Side-chain swaps in an antibody against a DUF1902 protein

The target is a DUF1902 domain-containing protein from Pseudomonadota: MQKVFTISAEWDSDASIWSATSDDVVGLATEADSIEVLFNKLSSMLPELMLLNKLTDQAEIVYEVLARKCATAHIPTEA

The starting antibody Fv, numbered sequentially along each chain, is: VH: QVQLVQSGAEVKKPGSSVKVSCKASGYSFKFYTISWVRQAPGQGLEWIGGIDAWEGYTNYNAKFQGRVTITVDKSTTTAYMELSSLRSEDTAVYFCAREGHGEAARTLDVWGQGTTVTVSS VL: DIQMTQSPSSLSASVGDRVTITCKASQSINKRLAWYQQKPGKAPKFLIYAADKLQSGVPDRFSGSGSGTDFTLTISSLQPEDFATYFCQQYIVRTLTFGQGTKLEIK

Structure prediction before any mutation:
């Protein structure tokens, strides 16, 4: 079965930033202001990290991004 | 081994510009943000701005917006900070610094040696 | 911008003393607080992140604590090389700001 590399993306609501790390991809640590920018960074960073850290000998990898955002929503009250 | 080496001291006249370089070595340059911080004589530290070396996105302290330009050259692993319309109160030591990641994102974990910029008539 | 205020502005102490430096933020920064050491004519040195986590290579006589607005740097037993100026820095918002510094001098 082909290995699926798991990337954890977490929204930091205090700092208004997405952070990406991975237990599978040693050395991955990056941040972005939006999930879209983060995903674009990951798609270009992962191949370079795989080569730099010799994490695969395959021409292609399969990865997934598990994103989590916790937030508070306030129910409006009528004036 | 991780090292930031800055360009040499500058003496400038009011109204001119200065461009300071910051050569990085010993790490994968494009994976990190470089920030610039200055310190006027006998004073504290003031953040100027920074650049994400992967995307090229910049963020500036509003105090310097319009007078500062921060750039990178990935091929030479060098960051630059250019400050224009210099005044005497811009006299300071200018540092480049590498930002951390994760819980240390936006901390300044490795610093250059500093570049003294003197603005005098 | 978030204002960072350190106390005291200067402190005299002897080798072997326990010292405490405080840093107050003008609004909550949770635990997004770093500490730096700077010796005269040198660049600052990164000590602590996340209020209480030591950077690799920093001696364990340094410790940090706090959350919200009130933070403390403690040196448990001063060594000769610890005489320096110490800065706190918040990193919760985009514009980074530093405390004004605390100068630790030999008594």

All structures and binding effects described here are computed predictions rather than measurements.

How do heavy-chain Phe31→Trp and Asp52→Glu alter the interaction, given a starting design with no reliable pose from which to read contacts? The predicted interaction is diminished. Both swaps enlarge a side chain while keeping its character, but the variant cannot be placed reliably either, so contacts offer no explanation. The starting design remains the template, the best design so far.

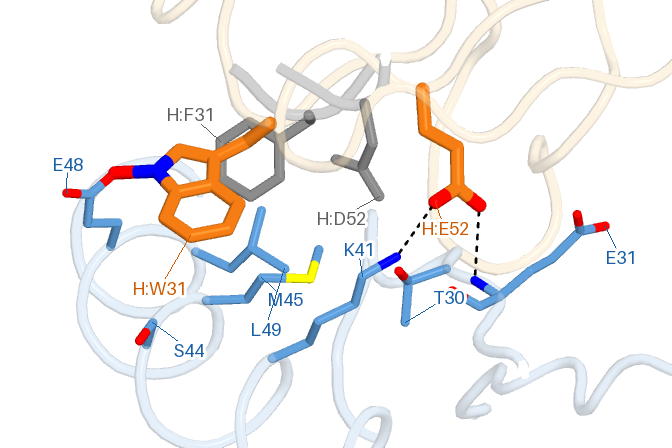
Heavy-chain Phe31→Trp and Asp52→Glu near target Glu31, Lys41 and Met45, with old side chains gray, new ones orange and target residues blue. Here and below, any dashes link polar atoms that lie close in one sampled model; the discussion ignores those that don't recur across predictions.

What verdict would you give light-chain Ile92→Lys and Val93→Thr, where the old contacts are likewise unknown? Favourable: predicted binding goes up, and both swaps enter the template. A pose emerges in which Lys92 rests against target Asp14 and hydrogen-bonds to its backbone, while Thr93 makes no lasting contact. A positive side chain plausibly suits this acidic loop, though neither swap is tested alone.

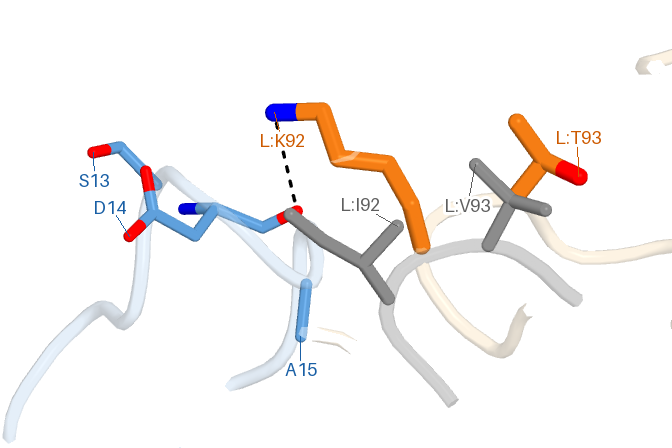
Light-chain Ile92→Lys and Val93→Thr beside target Ser13, Asp14 and Ala15.

Heavy-chain His101 lies against target Ala29 and hydrogen-bonds to target Glu31, while light-chain Lys92 holds target Asp14. Is heavy-chain His101→Gln with light-chain Lys92→Arg a gain or a loss? Seemingly a loss, by prediction, so the template stands. The pose becomes uncertain, perhaps because these contacts depend on shape as well as polarity.

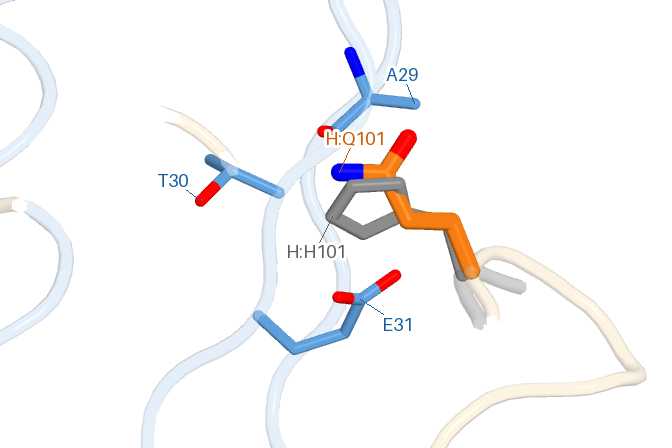
Heavy-chain His101→Gln, overlaid on the earlier pose, near target Ala29, Thr30 and Glu31.

Heavy-chain Ala105 sits against target Glu31. Would Ala105→Leu hurt the binder's grip? Yes, it is expected to weaken binding, and it is dropped. No dependable pose remains; a branched, greasy side chain may fit poorly beside that acid.

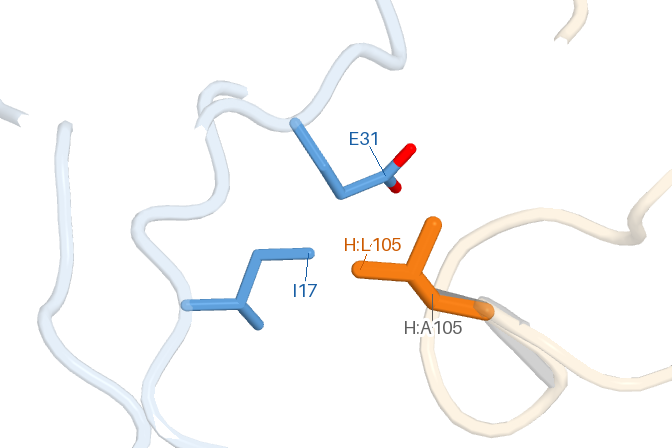
Heavy-chain Ala105→Leu, overlaid on the earlier pose, near target Ile17 and Glu31.

The next round combines heavy-chain Phe31→Val and Gly100→Ser with light-chain Arg32→Lys. The phenylalanine covers target Met45 and Leu49, the glycine grazes target Glu31, and the arginine forms a salt bridge with target Asp12. Does the variant bind better or worse than the template? Far worse, the prediction says, with no trustworthy pose. Valine may cover too little of the helix and lysine may fall short of the acid, but the effects cannot be separated.

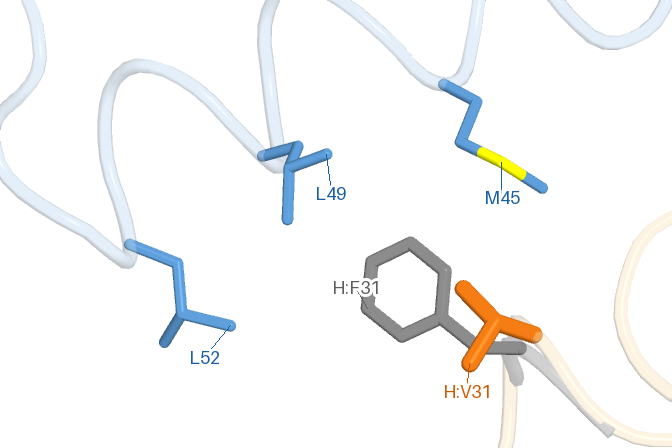
Heavy-chain Phe31→Val, overlaid on the earlier pose, near target Met45, Leu49 and Leu52.

Heavy-chain Asp52 forms a salt bridge with target Lys41. Is it true that Asp52→Pro binds more poorly than the template? Yes, predicted binding falls sharply, and the pose is unresolved. Proline removes the charge and restricts the backbone, which could distort CDR-H2.

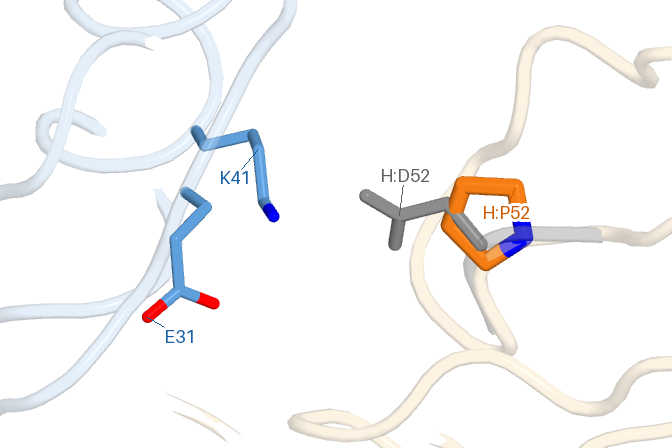
Heavy-chain Asp52→Pro, overlaid on the earlier pose, near target Glu31 and Lys41.

Heavy-chain Trp54 hydrogen-bonds to target Ser44 and leans on Met45 and Glu48 of the same helix; heavy-chain Ala105 meets target Glu31. How do Trp54→Phe and Ala105→Tyr alter the interaction? The modelled interaction is enhanced, and both are carried forward. Phe54 settles against target Asn40, Lys41 and Ser44, while Tyr105 reaches target Ile17 as well as Glu31. The tyrosine ring may usefully cover these strand residues, but either swap could be responsible.

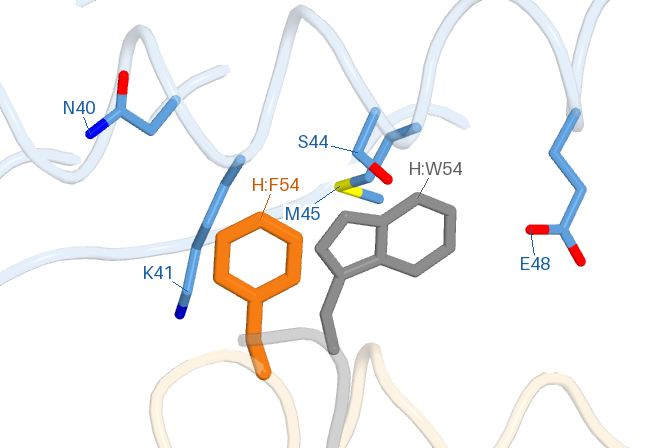
Heavy-chain Trp54→Phe beside target Asn40, Lys41, Ser44, Met45 and Glu48.

With heavy-chain Tyr105 now lying on target Ile17 and Glu31, what is your verdict on Tyr105→Leu? Unfavourable: computed binding goes down, the pose becomes doubtful, and tyrosine stays. Leucine has now lost to both a smaller and a larger residue, suggesting a problem of shape rather than size alone.

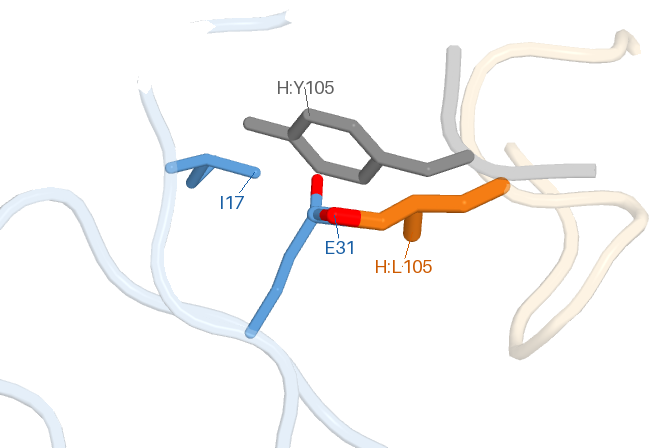
Heavy-chain Tyr105→Leu beside target Ile17 and Glu31.

Heavy-chain Lys30 pairs with target Glu48, heavy-chain Gly100 has no consistent partner, and heavy-chain Tyr105 covers target Ile17 and Glu31. Are Lys30→Arg, Gly100→Glu and Tyr105→Glu together a gain or a loss? Seemingly a large loss in predicted binding, so none is kept. There is no clear pose to inspect, but two new acids near target Glu31 would probably be repelled.

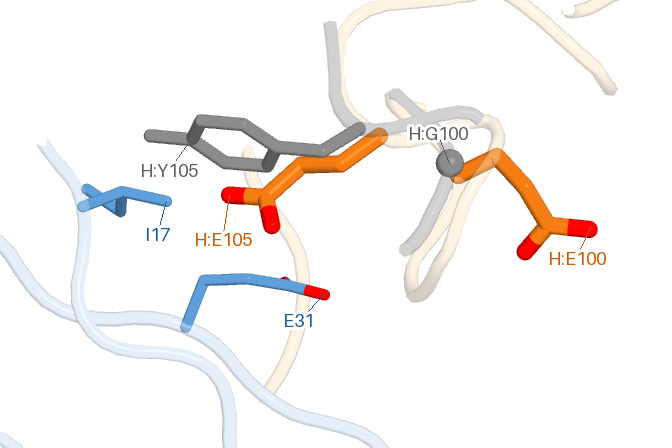
Heavy-chain Tyr105→Glu and Gly100→Glu, overlaid on the earlier pose, near target Ile17 and Glu31.

Heavy-chain Tyr57, in CDR-H2, makes no stable contact with the target. Would Tyr57→Lys hurt the grip? No, it is predicted to improve it, and it joins the template. Lys57 forms a salt bridge with target Asp33, which light-chain Arg94 gives up, and heavy-chain Arg106 gains a hydrogen bond to the backbone of target Ala15. This lone swap earns the credit, probably by bringing a positive charge within reach of an acidic loop.

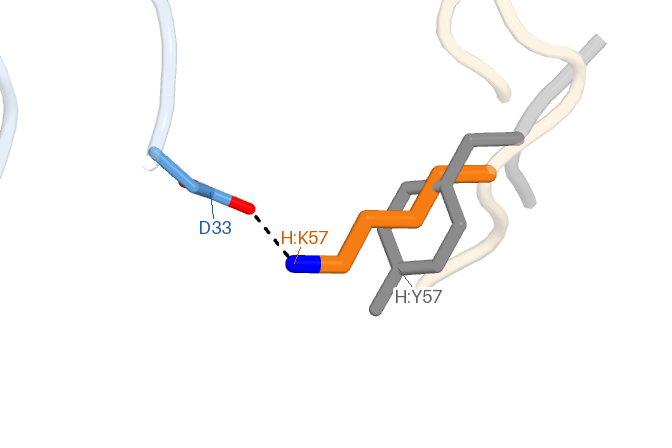
Heavy-chain Tyr57→Lys beside target Asp33.

Heavy-chain Arg106 now holds the backbone of target Ala15, and light-chain Arg32 bridges to target Asp12 and Asp14. Does heavy-chain Arg106→Gln with light-chain Arg32→Met bind better or worse than the template? Worse: modelled binding drops. Gln106 finds no regular partner, and Met32 only brushes target Asp14 and Ala15. Removing two positive charges beside this acidic stretch is the likely cost.

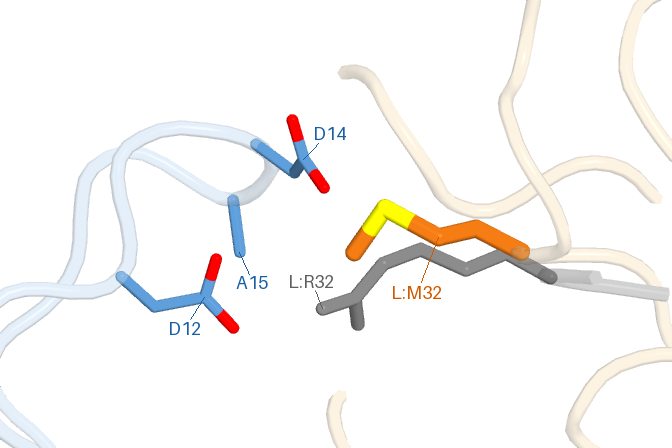
Light-chain Arg32→Met beside target Asp12, Asp14 and Ala15.

Next come heavy-chain Phe54→Trp, His101→Thr and Tyr105→Ala. On the target, the phenylalanine touches Asn40, Lys41 and Ser44, the histidine Ala29 and Glu31, and the tyrosine Ile17 and Glu31. Is it true that this variant binds more poorly? No, it is predicted to bind more strongly, and it becomes the template.

Trp54 keeps the same helix partners, Thr101 retains only target Ala29, and Ala105 only target Glu31. Heavy-chain Arg106 trades its backbone hydrogen bond for a salt bridge with target Asp12, while heavy-chain Asp52 loses its bridge to target Lys41. Smaller CDR-H3 side chains may let the loop seat differently, though no single swap can be credited.

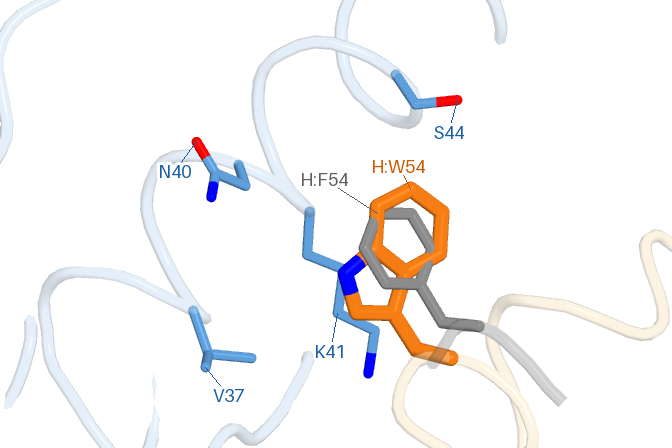
Heavy-chain Phe54→Trp beside target Val37, Asn40, Lys41 and Ser44.

In the heavy chain, Gly100 skims target Glu31, Thr101 rests on target Ala29, and Arg106 engages target Asp12 and Ala15. How do Gly100→Tyr, Thr101→Gln and Arg106→Tyr alter the interaction? The computed interaction is greatly diminished, so the template is unchanged. The pose shifts: Tyr100 has no firm contact, Gln101 still meets target Ala29, and Tyr106 hydrogen-bonds to target Glu31. Added bulk and the lost salt bridge may both contribute.

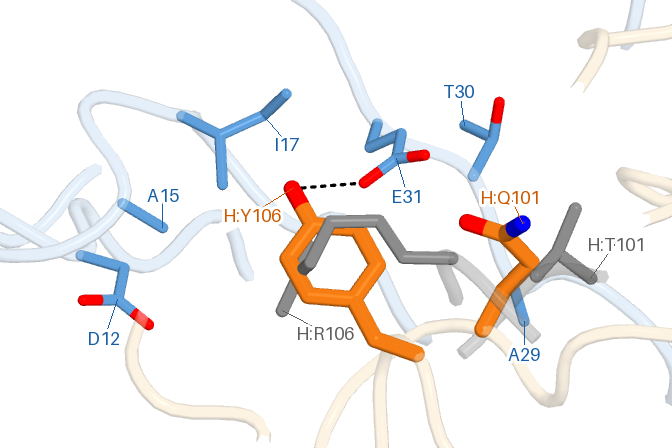
Heavy-chain Thr101→Gln and Arg106→Tyr near target Asp12, Ala15, Ala29 and Glu31.

Heavy-chain Ser28 hydrogen-bonds to target Glu48, and heavy-chain Arg106 pairs with target Asp12. What verdict would you give Ser28→Arg with Arg106→Ser? Unfavourable: predicted binding goes down, and neither is kept. Arg28 makes a salt bridge with target Glu48, and light-chain Arg32 picks up target Asp12, but Ser106 falls out of steady contact. The new bridges apparently cannot replace Arg106, although Arg28 might carry its own cost.

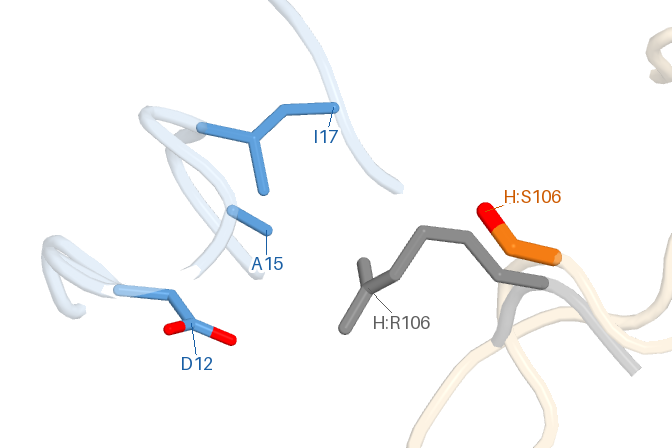
Heavy-chain Arg106→Ser near target Asp12, Ala15 and Ile17.

Heavy-chain Lys57 and Arg106 form salt bridges with target Asp33 and Asp12, respectively. Does Lys57→Tyr with Arg106→Tyr bind better or worse than the template? Much worse, by prediction. The antibody adopts a different pose, with Tyr57 hydrogen-bonding to target Asp33 and Tyr106 to target Ser19 and Glu31. Both rings find surfaces to lie against, yet these seem poor substitutes for the charge pairs.

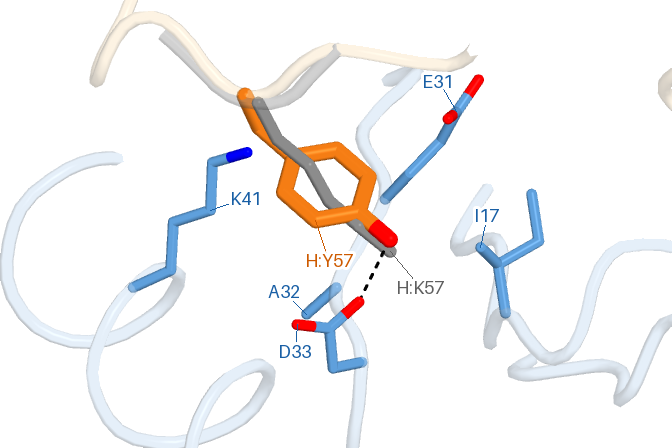
Heavy-chain Lys57→Tyr, with the old binder overlaid on the new pose, near target Ile17, Glu31, Ala32 and Asp33.

The best design overall carries heavy-chain Tyr57→Lys and His101→Thr with light-chain Ile92→Lys and Val93→Thr. It is predicted to bind far better than the start, with moderate confidence in its modelled interface. Its sequence is: VH: QVQLVQSGAEVKKPGSSVKVSCKASGYSFKFYTISWVRQAPGQGLEWIGGIDAWEGKTNYNAKFQGRVTITVDKSTTTAYMELSSLRSEDTAVYFCAREGTGEAARTLDVWGQGTTVTVSS VL: DIQMTQSPSSLSASVGDRVTITCKASQSINKRLAWYQQKPGKAPKFLIYAADKLQSGVPDRFSGSGSGTDFTLTISSLQPEDFATYFCQQYKTRTLTFGQGTKLEIK

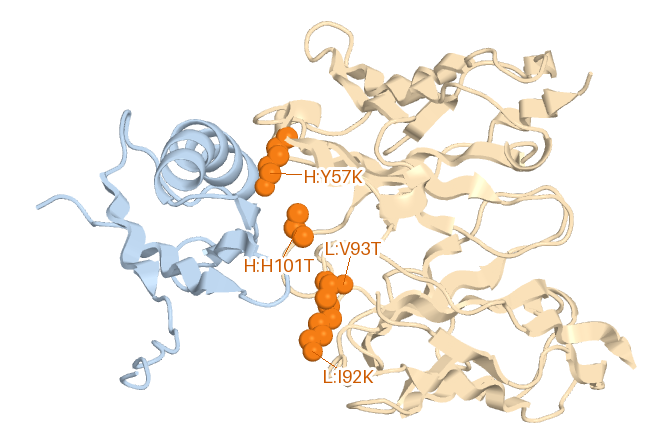
The final complex, with the target pale blue, the binder pale orange and side chains that differ from the start as orange spheres.

The predictions favour positive side chains facing this target's aspartates: heavy-chain Lys57 and light-chain Arg94 at target Asp33, heavy-chain Arg106 at target Asp12, and light-chain Lys92 against target Asp14. Of these, only Lys57 is supported by a swap made alone. Along the target helix from Asn40 to Glu48, they favour aromatic cover from heavy-chain Phe31 and Trp54 or Phe54, flanked by hydrogen bonds from heavy-chain Ser28 and Lys30. Near target Ala29 and Glu31, the best design uses compact heavy-chain Thr101, Gly102 and Ala105, though tyrosine also fits at 105.

The predictions disfavour proline at heavy-chain 52 and leucine at heavy-chain 105. With less certainty, because the swaps come in groups, they also argue against adding acids near target Glu31, enlarging heavy-chain Gly100, or replacing heavy-chain Arg106 or light-chain Arg32.